Client: The target is the DUF4274 domain-containing protein from Phaeodactylibacter.

Target sequence: MKFISERLIEQAAELLDVSEESYEQTVGEIEQEQPVLLSYFFTENFQVFTQNEKEYLFYLMLVIWKAAGLSGESIPTITEQQLSEAEDYNWEQLQRAKGKGFHERLNVLFDNYPQEDLLAFAEDALAEEEEDEEEGVPLVTQEGREAIFISLKSAIDCLTGSKAVKG

Starting binder: QDLEELGSNNYEIKTELPRIILRSDPGDVEADVARVAAEHGYSVDIISELYDILRDELNSFMEFISDFGSNGSLLDLLRRRRRRRR

Predicted starting complex, target first:
């Protein structure tokens, strides 16, 4: 899939946020075109997250889906096996991470990754900022941040074909 | 909880219930849930409980998204944090 830039991701967020009907239509599109991806957010990964984390993760996934759709390329239907393999690979890479901070540990997942802006979007959305706690911004737990990022990256791998190769 | 158990054994239920939530006419929901239960060998009560849980979760997601997105909060957040990889 061609490169999905930060500008395209922002455009996707703007289109998604136009109306309540836009959210409903987008969820319907995912159910019709990517039912496995939609159900992924109702699986065991879903149960390890707080309610705020689940809601935020779901919203971020809608943005990523919309951005991938703006590429104009047809996206093959993702299988459960593809998501599971991507998730396993991503956790294995994270086990090799160096450093202790959230951002430093993610560096291994960015190495030679074709869709760097999508990963940076997920990283930025999950970064901890003090002003985010004031109003309306969902809090992501320290334990949840890496797990949420892995879930989002696994979806990006499959949607964009960026992780289809074995080791 | 119940999704976790079924997720281990039957992925098809995990895709069929959201389809019912999003696509079925309200008067057909009970019959559609019962059909899924019968097709996969589960009790209607267990599948109905899962349906209710998933439906309630989806409704909560849609409420959150409508509030968060309509305030422009994501774009503001991204613009504040953009510098981490540039």
């Amino acid at each position: 899939m061609k490169f999905i830039s930060e500008r395209l991701i922002e455009q996707a967020a703007e289109l998604l946020d136009v109306s309540e009907e836009s959210y409903e239509q987008t969820v319907g599109e995912i159910e019709q075109e990517q039912p496995v991806l939609l159900s992924y957010f109702f699986t065991e990964n879903f149960q390890v997250f707080t309610q705020n984390e689940k809601e935020y993760l779901f919203y971020l996934m809608l943005v990523i889906w919309k951005a991938a759709g703006l590429s104009g390329e047809s996206i093959p239907t993702i299988t459960e096996q593809q998501l599971s393999e991507a998730e396993d690979y991503n956790w294995e890479q994270l086990q090799r991470a160096k450093g202790k901070g959230f951002h430093e540990r993610l560096n291994v997942l960015f190495d030679n990754y074709p869709q760097e802006d999508l990963l940076a979007f997920a990283e930025d959305a999950l970064a901890e900022e003090e002003e985010d706690e004031e109003e309306g911004v969902p809090l992501v737990t320290q334990e949840g941040r890496e797990a949420i990022f892995i879930s989002l990256k696994s979806a990006i791998d499959c949607l964009t074909g960026s992780k289809a190769v074995k080791g | 909880q119940d999704l976790e158990e079924l997720g281990s054994n039957n992925y098809e239920i995990k895709t069929e219930l959201p389809r019912i939530i999003l696509r079925s006419d309200p008067g057909d929901v009970e019959a559609d849930v019962a059909r899924v239960a019968a097709e996969h060998g589960y009790s209607v009560d267990i599948i109905s409980e899962l349906y209710d849980i998933l439906r309630d979760e989806l409704n909560s997601f849609m409420e959150f998204i409508s509030d968060f997105g309509s305030n422009g909060s994501l774009l503001d957040l991204l613009r504040r944090r953009r510098r981490r990889r540039r």

Consultant: All structures and outcomes here are computed from predictions of the binding interface, not measured.

Client: What happens with L58W, M62Y, L78D and R84Y in the binder?

Consultant: This candidate ranks far worse than the start, our reference, and has no reliable pose. Originally, binder Leu58 and Leu78 rest on target Phe58 and Phe121, Met62 lies against target Tyr23, Glu24 and Val27, and Arg84 pairs with target Glu129. Added bulk or altered charge could disrupt these contacts, but no single mutation can be blamed.

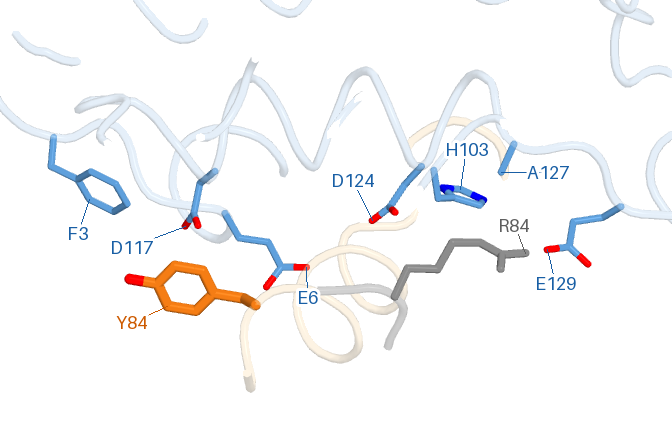
R84Y overlaid on the reference pose near target His103 and Glu129, with the old side chain gray, the new one orange and target residues blue. Dashes in these pictures mark polar contacts in a single prediction; the text goes by what most predictions agree on, which may be fewer bonds.

Client: And L58P alone?

Consultant: Predicted binding is far weaker, with no dependable placement. Proline probably both distorts the binder's fourth helix and gives up leucine's hydrophobic contact with target Phe58.

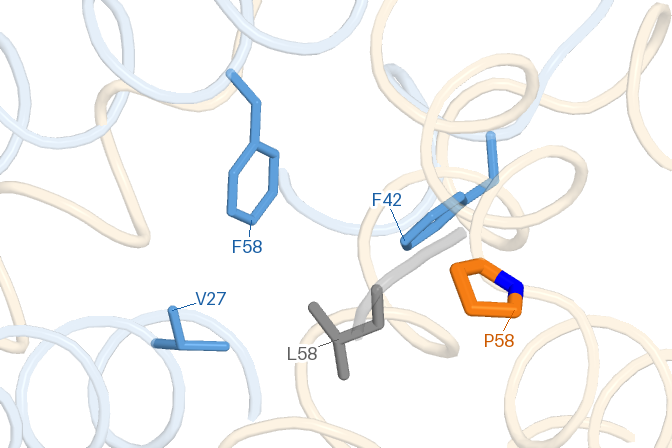
L58P overlaid on the reference pose beside target Val27, Phe42 and Phe58.

Client: What about R23H, D45E, F61R and I65A?

Consultant: It ranks about the same, so the reference stays. Binder His23 replaces a salt bridge to target Glu31 with a hydrogen bond, while Glu45 makes no lasting contact. Binder Arg61 hydrogen-bonds to the target's Phe42 backbone but sits near its like-charged Lys54, and the smaller Ala65 loses target Phe58. Gains and losses may cancel.

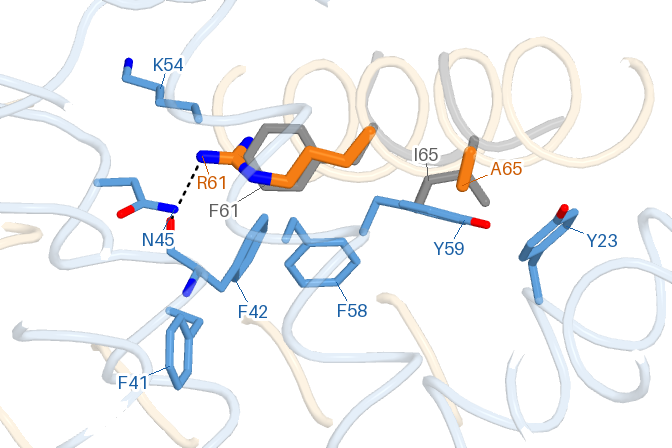
F61R and I65A among target Tyr23, Phe42, Lys54, Phe58 and Tyr59.

Client: How do K14N, R23T, E57D and L74Y fare?

Consultant: They score far below the reference. The shorter binder residues at 23 and 57 lose salt bridges to target Glu31 and Lys54, and Asn14 only grazes target Thr43. Binder Tyr74 gains target Tyr56 but leaves Leu60 and Phe121. Any of these losses could contribute.

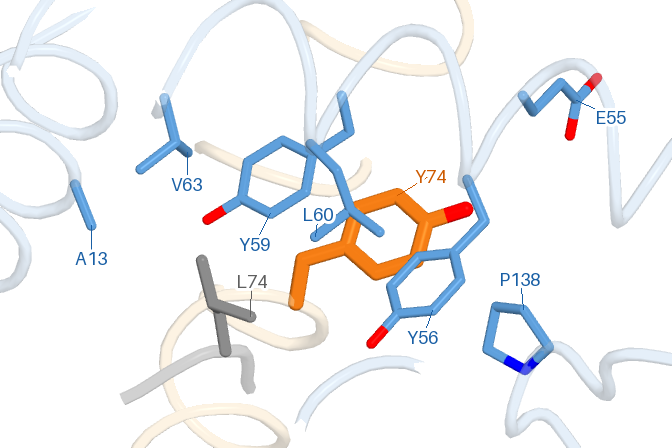
L74Y near target Tyr56, Tyr59 and Leu60.

Client: What does T15I do?

Consultant: It ranks better and becomes the reference. Thr15, in the binder's second helix, only brushes the target, whereas isoleucine settles against target Pro35, probably because a larger, nonpolar side chain suits that ring. Binder Lys14 also gains contact with target Phe42.

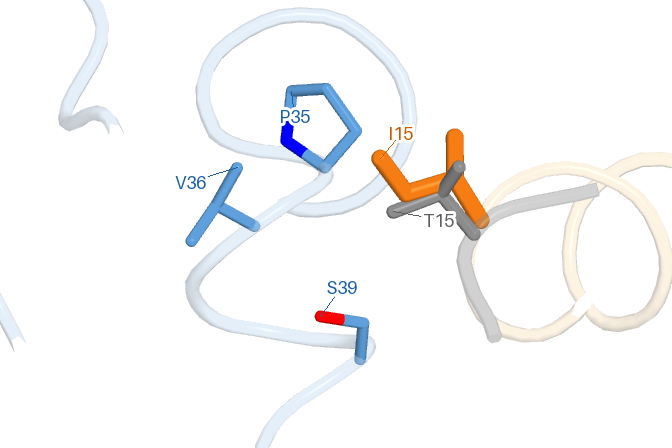
T15I beside target Pro35, Val36 and Ser39.

Client: And R83K?

Consultant: Predicted binding is essentially unchanged, and the mutation is not kept. In the binder's tail, Arg83 scarcely reaches target Asp124, while lysine forms a salt bridge with target Glu6. That new pairing brings no evident benefit.

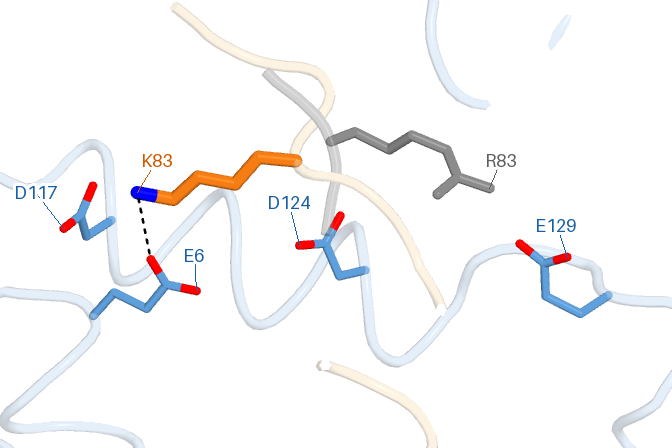
R83K with target Glu6 and Asp124.

Client: What comes of R23P, E57V, F64L and R81Q?

Consultant: This is expected to be a far weaker binder, and its pose is uncertain. The mutations remove the charges that pair with target Glu31, Lys54 and Asp132, plus the ring lying against target Tyr56 and Tyr59. Proline may also strain the binder's second helix, though these effects cannot be separated.

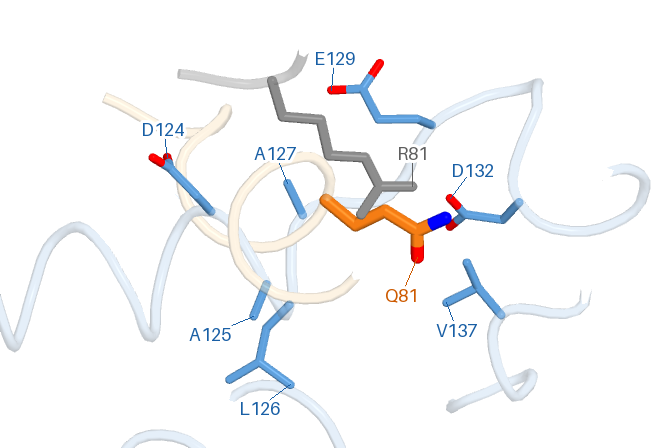
R81Q overlaid on the reference pose near target Ala127, Glu129 and Asp132.

Client: How about F68Y?

Consultant: It scores level with the reference, which stays. Either ring lies against target Tyr56 and Tyr59, although tyrosine loses target Val137. Preserving the aromatic contacts may be why the swap is tolerated.

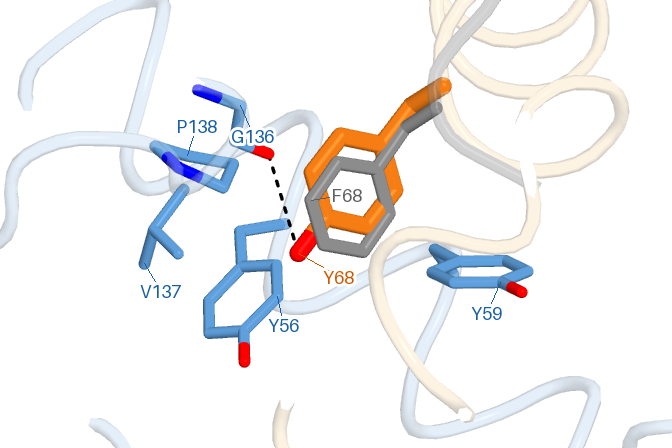
F68Y beside target Tyr56, Tyr59 and Val137.

Client: What about G7L, N10E, L22I and I65A?

Consultant: Together they are expected to enhance affinity, and all four join T15I in the reference. The local contacts explain little: binder Leu7 skims target Phe42, binder Glu10 has no steady partner, Ile22 keeps target Val27 and Glu31, and Ala65 again loses target Phe58. Elsewhere, binder Arg23 and Arg86 gain hydrogen bonds to target Gln32 and Asn107, which may help, though binder Lys14 loses its packing.

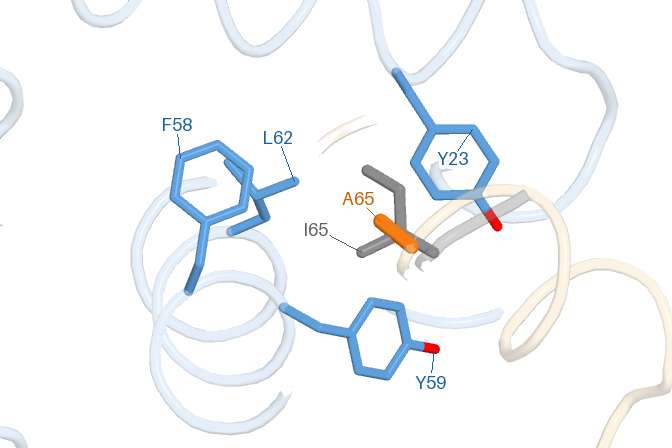
I65A among target Tyr23, Phe58 and Tyr59.

Client: And F61Y?

Consultant: It ranks worse than the new reference. Tyrosine keeps phenylalanine's contacts with target Lys54, Glu55 and Phe58 and adds Phe42, so local packing does not explain the drop. Binder Ser8 and Arg83 lose hydrogen bonds to target Glu44 and His103, which might matter.

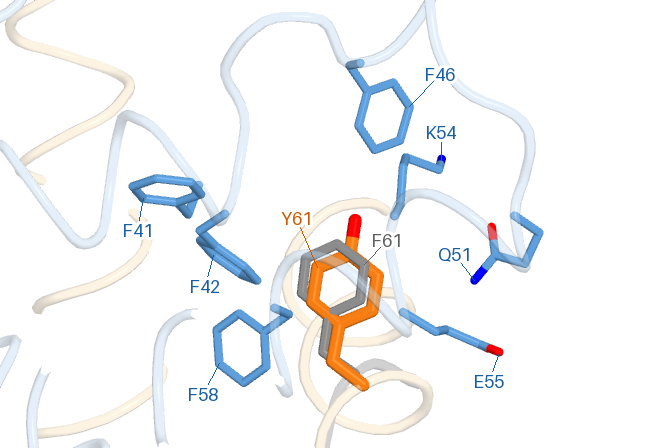
F61Y among target Phe42, Lys54, Glu55 and Phe58.

Client: What does S66I do?

Consultant: It is expected to reduce affinity sharply, and no trustworthy pose emerges. Ser66, in the binder's fourth helix, sits against target Tyr23, where a bulkier, nonpolar side chain may not fit.

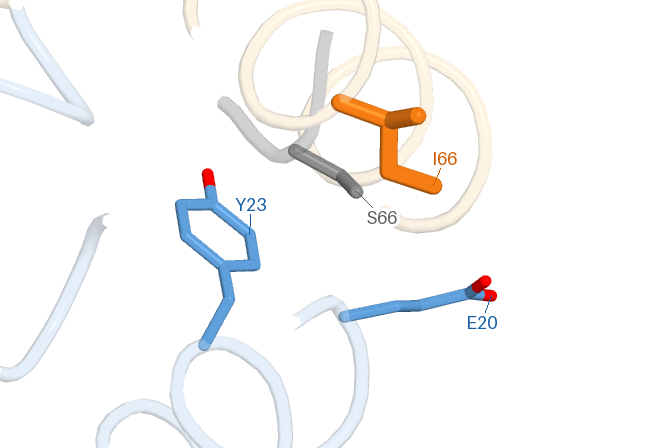
S66I near target Glu20 and Tyr23.

Client: How do F61L, F64Y, R81M and R82Q compare?

Consultant: They rank far worse, leaving the binder's placement unresolved. In the reference, binder Arg81 pairs with target Asp132, and Arg82 with target Glu6 and Glu10. Losing both charges is a plausible cause, but two aromatic contact positions change as well.

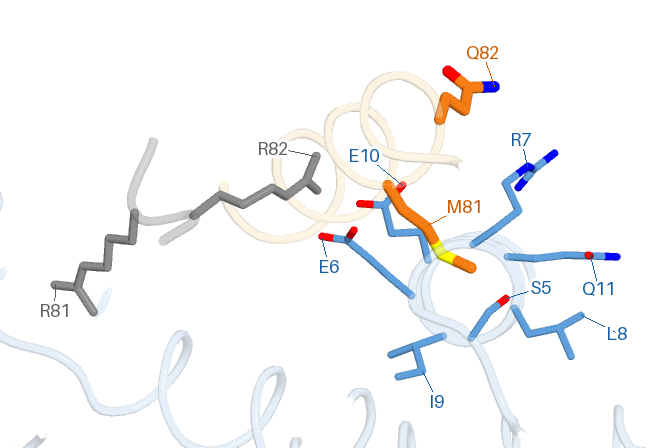
R81M and R82Q overlaid on the reference pose, with target Glu6 and Glu10.

Client: And S66L, R81Y, R83H and R85S?

Consultant: Predicted binding is much weaker, again without a reliable pose. Binder position 66 grows beside target Tyr23, and the arginines that engage target Asp132 and His103 are replaced, as is the marginally involved Arg85. Crowding, lost positive charge or both could be responsible.

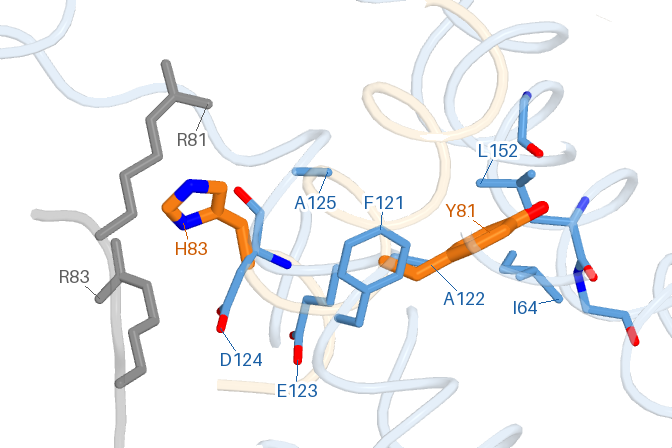
R81Y and R83H overlaid on the reference pose, with target Phe121, Glu123 and Asp124.

Client: What about K14R, I15T, F68V and R86Y?

Consultant: This candidate scores below the reference. Binder Arg14 gains a salt bridge to target Glu80, but Thr15 loses target Val36, Val68 loses target Tyr56, and Tyr86 gives up arginine's whole network, including target Asn107 and Glu123. The losses apparently outweigh the gain.

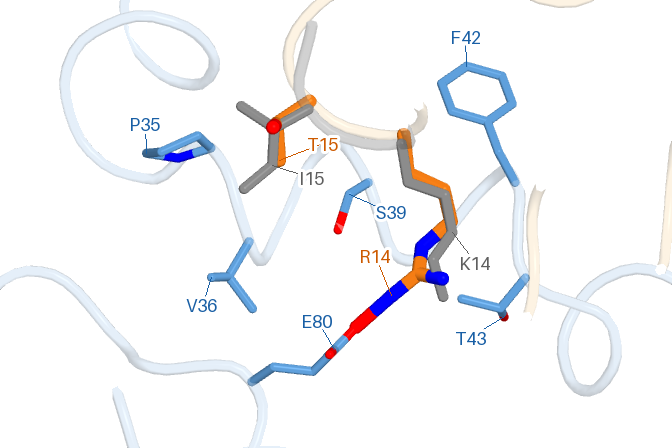
K14R and I15T near target Pro35, Val36, Phe42 and Glu80.

Client: And R83Y?

Consultant: It ranks far worse. Binder Arg83 lies against target His103 and hydrogen-bonds to it, whereas tyrosine finds no stable partner. The pose shifts, separating binder Ile15 from target Pro35 and binder Leu78 from target Asp124 and Ala125. Since lysine is tolerated in an earlier reference, positive charge here may help position the binder.

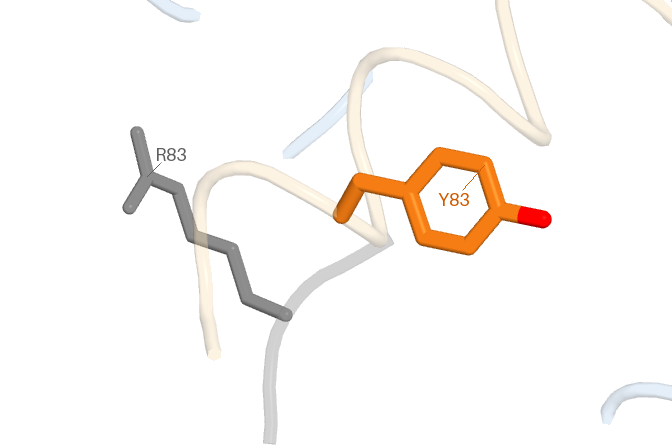
R83Y, with the reference binder overlaid on the candidate's pose.

Client: Which design is best overall?

Consultant: The one carrying G7L, N10E, T15I, L22I and I65A. It ranks better than the start, and its interface is predicted with confidence.

Final binder: QDLEELLSNEYEIKIELPRIIIRSDPGDVEADVARVAAEHGYSVDIISELYDILRDELNSFMEFASDFGSNGSLLDLLRRRRRRRR

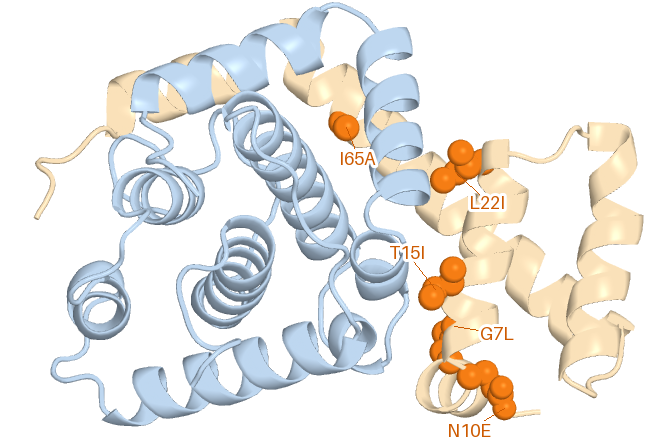
The final complex, with the target pale blue, the binder pale orange and side chains that differ from the start as orange spheres.

Client: What does this target want from a binder?

Consultant: The predictions favor hydrophobic helix faces bordered by complementary charges. On the binder's second helix, that means isoleucine at 15 against target Pro35, the only improvement traced to a single mutation, and arginines at 19 and 23 beside target Glu31.

On the fourth helix, they favor binder Leu58 and Phe61 against target Phe58, aromatic rings at 64 and 68 against target Tyr56 and Tyr59, and Glu57 opposite target Lys54. Alanine suffices at binder position 65, and serine is preferred at 66.

Toward the binder's end, they favor leucines at 74 and 78 on target Phe121, and positive side chains at 81, 82, 83 and 86 along a largely acidic surface, although most of that evidence comes from combined mutations. They disfavor proline at 58, tyrosine at 61 or 83, bulky aliphatic residues at 66, and stripping positive charge from the tail.